Side-chain requirements for a minibinder against a DUF3247 family protein

The site on this DUF3247 family protein from Xanthomonadaceae posed a mixed chemical problem. Its strands placed acidic and polar groups near a leucine, while a long, proline-rich loop offered nonpolar rings and backbone carbonyls. A binder had to cover the greasy patches while satisfying the polar groups between them. All structures and outcomes described here were computational predictions, untested by experiment.

The target sequence was: MSREAPRVHVEAAALKRLEALALQLPQDAQVRLHLDDGSELCGLVSATPSVQAFYDADGREGMNAVLRLESFLDDGRAHAGGDHYLWLDRIRAVERLPNPSPPEPSTRRHPPDPNAPTRE

The starting binder, with 70 residues in three helices, was: GYPQVAKDYYLTKAFFEKGNYPLANRLYDRFKRNAAALEKSEELEYYEDDAEELIILANELKVKIDIELN

A model of the two together, with the target as the first chain:
Amino acid sequence: MSREAPRVHVEAAALKRLEALALQLPQDAQVRLHLDDGSELCGLVSATPSVQAFYDADGREGMNAVLRLESFLDDGRAHAGGDHYLWLDRIRAVERLPNPSPPEPSTRRHPPDPNAPTRE
Amino acid sequence: GYPQVAKDYYLTKAFFEKGNYPLANRLYDRFKRNAAALEKSEELEYYEDDAEELIILANELKVKIDIELN
């Protein structure tokens, strides 16, 4: 399967930047993105973006990433935009917005298993 | 698993409180799928009471979401 992108990156600094952006965009993070055209976009990250190899229009191989975002207005209300797919290299800066934290379980049928996985 | 189910509920609630009913509804659908998966898992016995409580709360919230979407 050929994966095409409008832009691909091969320079070490660009790759470090893409990876740093991806670290700021874990699944279910709420973010305000500052895009390279000066616009802003708020949303909920649907899936952590993965920096991968793509091919540009000239057939050159390089790295980029696709971000899937459930967009919303600055106050969290819906707008007509809905879901967005955008290229990670368009993002100039990521601002984290508050997320709820689920409370810890209050009761169990028996003591927690100390060997149970703690990551979800 | 249970932590994902809990996260889904609290995200649903948060966006409902913000008035984003379409997103709250999509998050409820994710909650429902993950809660169903939890109910079929061996993990359920460790979280049965907590999972039941979340399901009750989420279903009550779904009624409110549906009212707002009409």

Each design carried mutations in the binder and was compared with the template, the best design up to that point.

The first design changed leucine 11 to tyrosine and lysine 18 to glutamine, and predicted binding was much weaker. In helix 1, Leu11 had rested against target Asp28 and Pro100, while Lys18 had hydrogen-bonded to target Gln30. No reliable complex emerged, and the effects of a bulkier ring and a lost charge could not be separated.

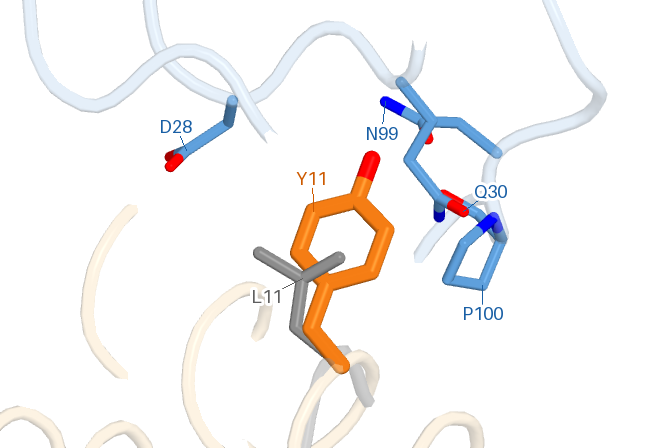
Leucine 11 to tyrosine, overlaid on the template pose near target Asp28, Gln30 and Pro100, with the old side chain gray, the new one orange and target residues blue. Dashes in these pictures mark polar contacts in a single prediction; the text goes by what most predictions agree on, which may be fewer bonds.

Mutating leucine 27 to arginine was predicted to impair binding severely. This helix 2 leucine had lain against target Leu44, and the variant could not be placed with confidence. A long, charged side chain was probably a poor partner for that hydrocarbon surface.

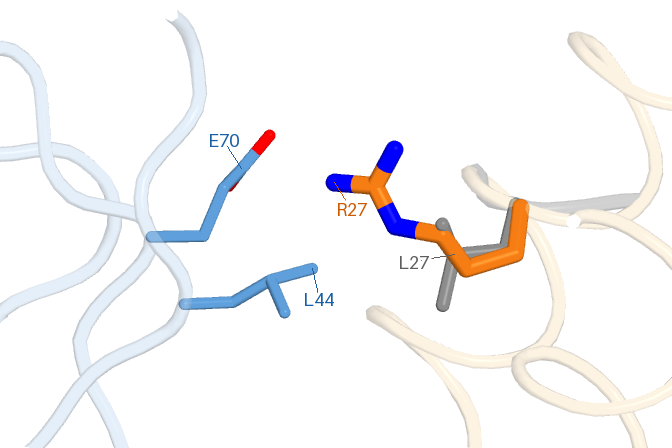
Leucine 27 to arginine, overlaid on the template pose near target Leu44 and Glu70.

Threonine 12 to valine with lysine 18 to arginine ranked level with the template, which was retained. Position 12 made no lasting target contact in either form. Arg18 preserved the lysine's hydrogen bond to target Gln30 and its contact with Gly76, although binder Asp50 lost touch with target Pro105.

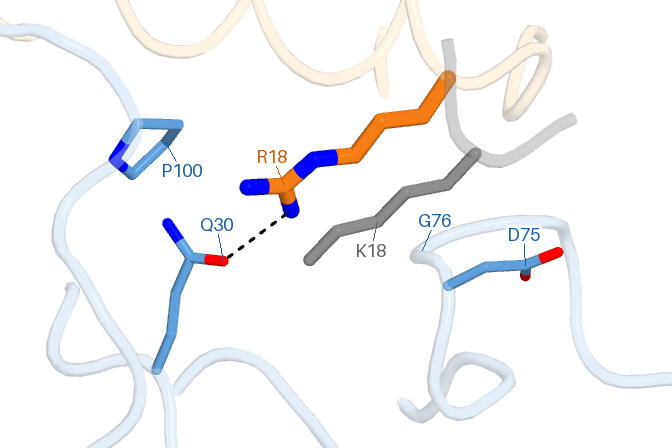
Lysine 18 to arginine, with target Gln30, Asp75 and Gly76.

Alanine 51 to leucine also left predicted binding essentially unchanged. Neither side chain at this helix 3 position engaged the target consistently, so the added hydrocarbon apparently had nothing to cover.

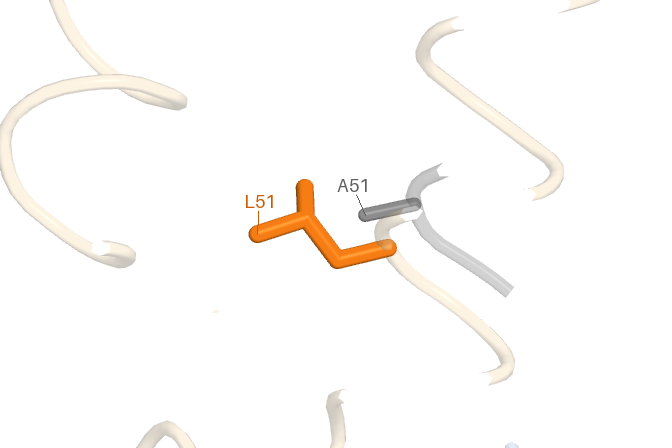
Alanine 51 to leucine, with no target residue near enough to draw.

A design combining proline 3 to leucine and arginine 26 to histidine underperformed badly in silico, yielding no dependable pose. Pro3 had made no regular target contact, but Arg26 had formed a salt bridge from helix 2 to target Glu70. Shorter and mostly neutral, histidine would replace it poorly, though the proline mutation may also have mattered.

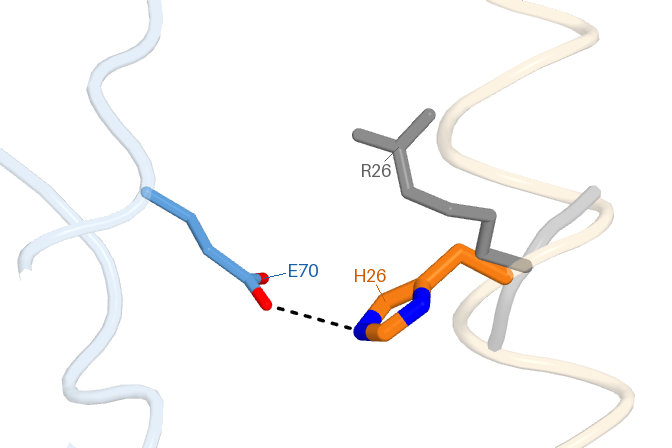
Arginine 26 to histidine, with target Glu70.

Leucine 27 to valine was expected to give a far weaker binder. Valine kept the nonpolar character, yet the complex became uncertain. Greasiness alone thus seemed insufficient: the shorter, beta-branched side chain may have failed to reach target Leu44, and it is also less suited to helices.

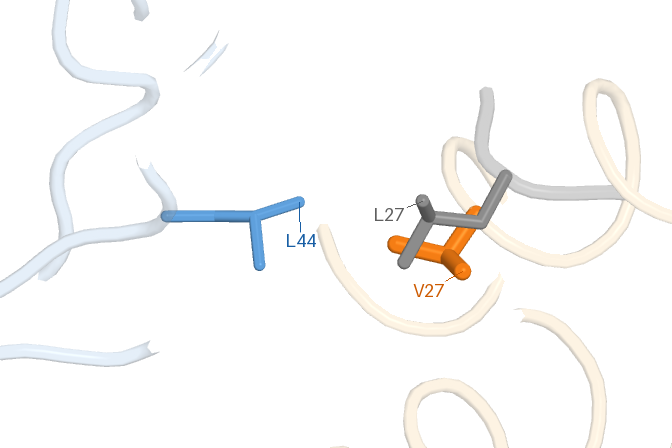
Leucine 27 to valine, with target Leu44.

Arginine 26 to glycine together with tyrosine 46 to threonine ranked far lower, without a credible pose. Glycine removed the side chain that paired with target Glu70 and could have loosened helix 2. Tyr46, in helix 3, had only grazed target Arg109 and His110. Suspicion again fell on position 26, although it was never mutated alone.

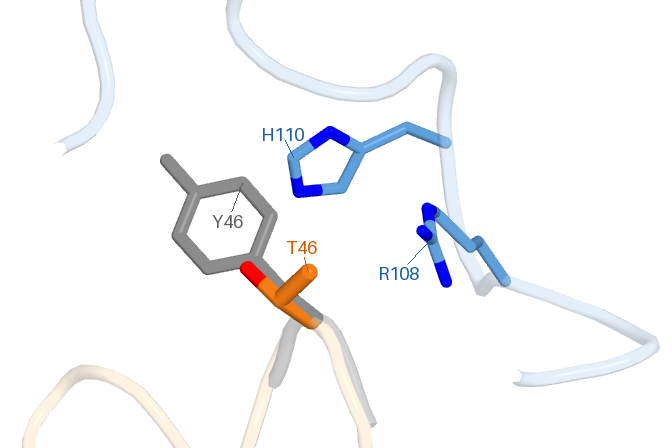
Tyrosine 46 to threonine, overlaid on the template pose near target Arg108 and His110.

With lysine 7 to proline and aspartate 50 to glutamate, predicted binding was much weaker and the binder's placement unresolved. Lys7 had formed a salt bridge with target Asp28, and Asp50 had sat against target Pro105. Proline removes the charge and tends to disrupt a helix, but the longer acid could have contributed too.

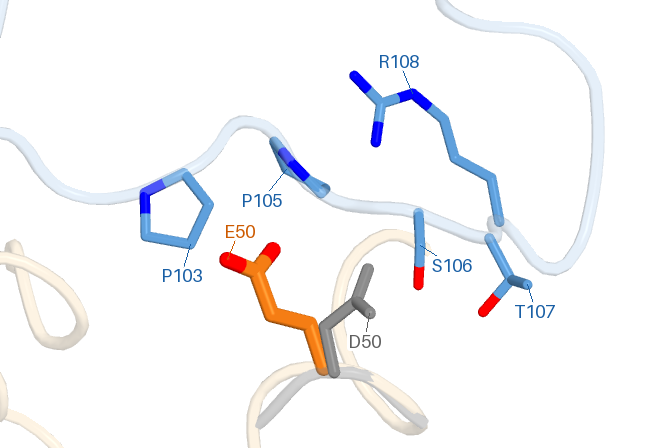
Aspartate 50 to glutamate, overlaid on the template pose near target Pro105, Ser106 and Thr107.

Tyrosine 10 to phenylalanine and leucine 23 to isoleucine were together predicted to impair binding greatly. Tyr10 had covered target Pro102 and Pro103, and Leu23 had leaned on target Glu70. Removing a hydroxyl and moving a branch point are modest changes, and the earlier contacts did not explain why no trustworthy complex remained.

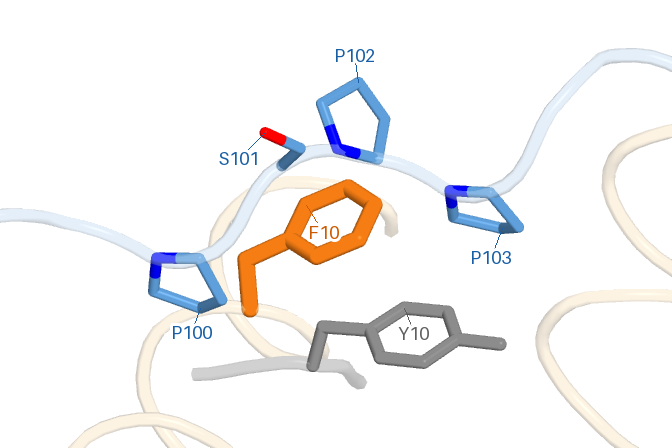
Tyrosine 10 to phenylalanine, with target Pro100, Pro102 and Pro103.

Leucine 27 to aspartate ranked far below the template and gave no convincing binding mode. A short carboxylate would be costly to bury against target Leu44. Alongside the arginine and valine results, this suggested that the position needed both leucine's shape and its nonpolar character.

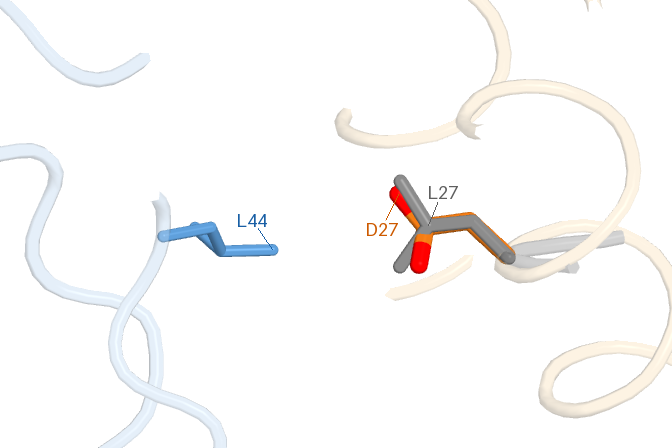
Leucine 27 to aspartate, overlaid on the template pose near target Leu44.

Alanine 6 to serine outperformed the template in silico and replaced it. Ala6 had sat against target Pro102, whereas Ser6 only brushed Pro102 and Pro103. Elsewhere, binder Asp50 gained contact with target Ser106. The serine's own contacts did not account for the gain, which may have reflected a small resettling of the target loop.

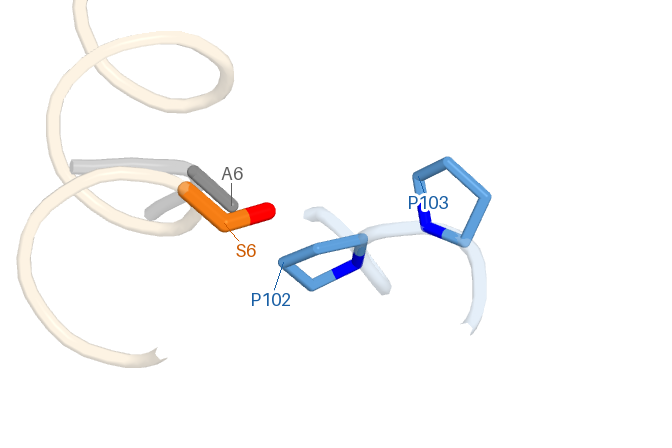
Alanine 6 to serine, with target Pro102 and Pro103.

Alanine 14 to histidine with lysine 18 to arginine was expected to make a stronger binder, and both mutations joined Ser6 in the template. Ala14, in helix 1, had scarcely reached target Pro100. His14 lay against both Pro100 and Gln30 and hydrogen-bonded to the latter, as suits a flat ring with polar nitrogens. Arg18 merely skimmed target residues 75 to 77, where lysine had contacted Gly76. Binder Phe15 also reached target Leu44, and binder Asp50 gained a hydrogen bond to the target's Thr107 backbone. Histidine was the likelier contributor, but it was not tested alone.

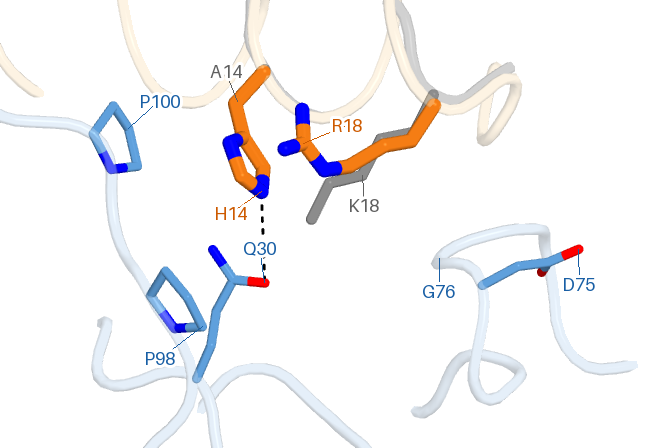
Alanine 14 to histidine and lysine 18 to arginine, with target Gln30, Asp75, Gly76 and Pro100.

Predicted binding fell sharply with aspartate 50 to methionine. In the template, Asp50 hydrogen-bonded to target Ser106 and to the backbone of Ser106 and Thr107. Methionine kept only the contact with target Pro105, and a new contact between binder Tyr46 and target Pro112 did not compensate. The carboxylate had probably been anchoring this stretch of loop.

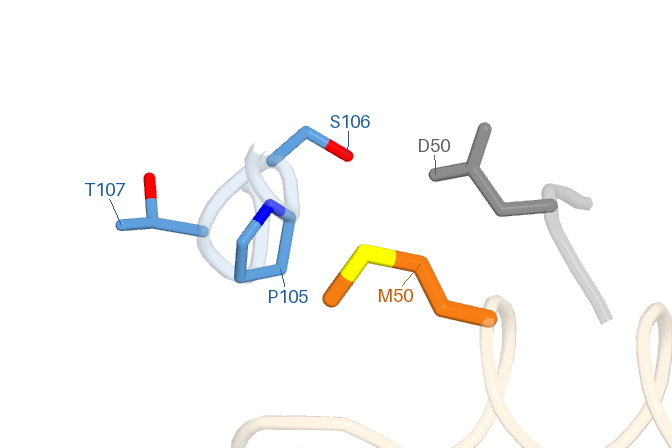
Aspartate 50 to methionine, with target Pro105, Ser106 and Thr107.

Lysine 7 to arginine plus leucine 23 to phenylalanine ranked lower. Arg7 kept the salt bridge to target Asp28 but lost the lysine's close packing, and binder Asp8 came near that same acid, a likely repulsion. Phe23 retained target Glu70 and, like binder Leu11, reached target Leu44, while binder Leu27 lost that contact. The larger ring may have displaced it, though neither mutation was isolated.

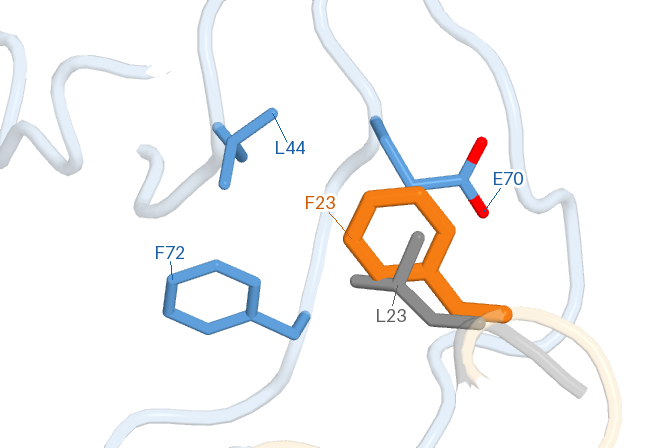
Leucine 23 to phenylalanine, with target Leu44, Glu70 and Phe72.

Changing leucine 11 to lysine and leucine 27 to lysine was expected to produce a much weaker binder. No well-defined complex was obtained. The leucines had covered target Pro100 and Leu44, respectively, and any attraction to the neighbouring acids apparently could not offset placing charges on those nonpolar surfaces.

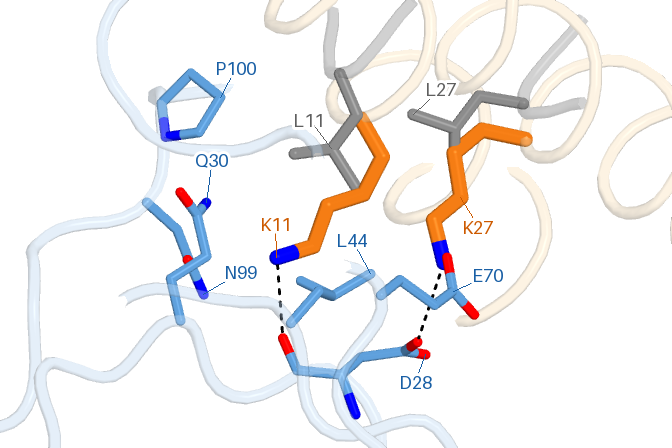
Leucine 11 to lysine and leucine 27 to lysine, with target Asp28, Leu44, Glu70 and Pro100.

Asparagine 20 to tyrosine with glutamate 43 to isoleucine underperformed by a wide margin in silico. Asn20, in the loop after helix 1, had hydrogen-bonded to the backbone of target Gly76. Tyr20 lay against target Phe72, Gly76 and Arg77 without that bond. Binder Pro22 also lost target Ala78, and binder Asp50 its bond to target Thr107. Position 43 stayed off the interface, making the asparagine's loss the more plausible, though unproven, cause.

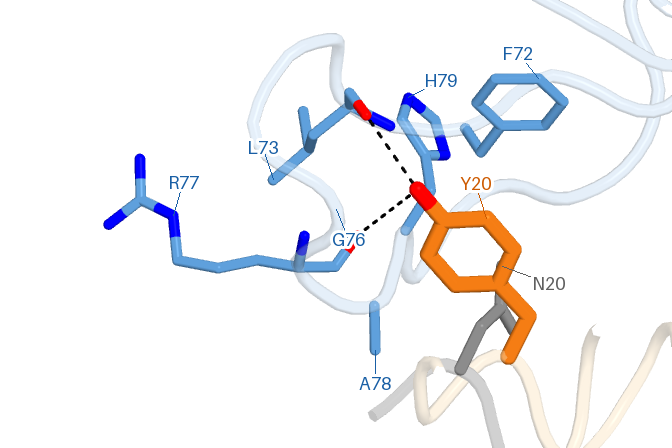
Asparagine 20 to tyrosine, with target Phe72, Gly76, Arg77 and Ala78.

Tyrosine 2 to asparagine was predicted to impair binding heavily. The ring at the start of helix 1 had rested on target Pro105, whereas Asn2 found no stable partner. The pose shifted, binder Tyr47 and Asp50 both left Pro105, and binder Tyr10 left target Pro100. Tyr2 therefore appeared to hold the proline-rich loop in position for other residues.

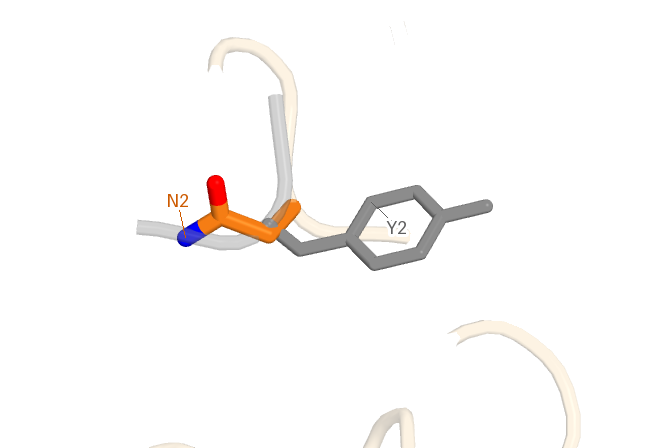
Tyrosine 2 to asparagine, with the old binder overlaid on the new pose and no target residue near enough to draw.

For tyrosine 46 to tryptophan, predicted binding was comparable to the template's, and the mutation was not kept. Tyr46 had touched target His110 and made a backbone hydrogen bond with Thr107. Trp46 instead met target Pro111 and Pro112, apparently an even trade.

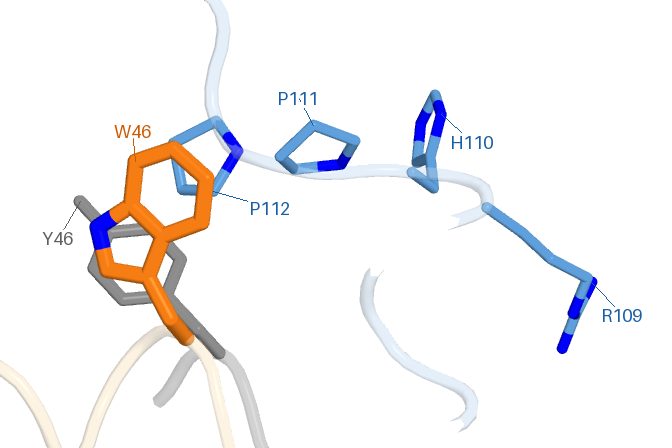
Tyrosine 46 to tryptophan, with target His110, Pro111 and Pro112.

Glutamate 68 to alanine made no appreciable difference in silico. Neither residue, near the end of helix 3, maintained contact with the target.

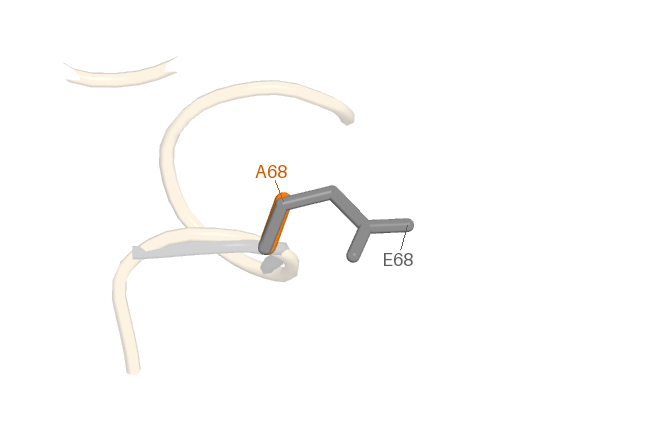
Glutamate 68 to alanine, with no target residue near enough to draw.

The best design overall carried alanine 6 to serine, alanine 14 to histidine and lysine 18 to arginine. It ranked far higher than the starting binder, with a confidently predicted interface.

Its sequence was: GYPQVSKDYYLTKHFFERGNYPLANRLYDRFKRNAAALEKSEELEYYEDDAEELIILANELKVKIDIELN

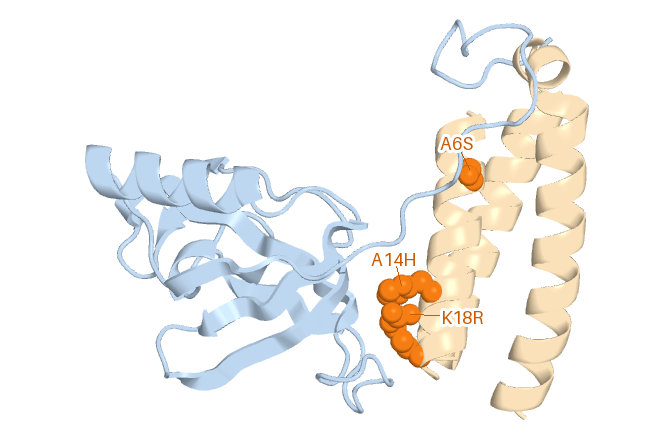
The final complex, with the target pale blue, the binder pale orange and side chains differing from the start as orange spheres.

The predictions favored a binder that matched each part of the site closely. Single mutations supported Leu27 against target Leu44, the Tyr2 ring on target Pro105, a hydrogen-bonding Asp50 beside target Ser106 and Thr107, and serine over alanine at position 6. Paired mutations gave less direct support to His14 between target Gln30 and Pro100, Asn20 at the target's Gly76 backbone, nonpolar Leu11 and Leu23, aromatic Tyr10, and positive Lys7 and Arg26 opposite target Asp28 and Glu70. Position 46 accepted either tyrosine or tryptophan, and mutations away from the interface offered no clear gain. The changes to avoid were charge or a shorter side chain at position 27, loss of the ring at position 2, and nonpolar bulk in place of the groups that hydrogen-bonded to the target's loops.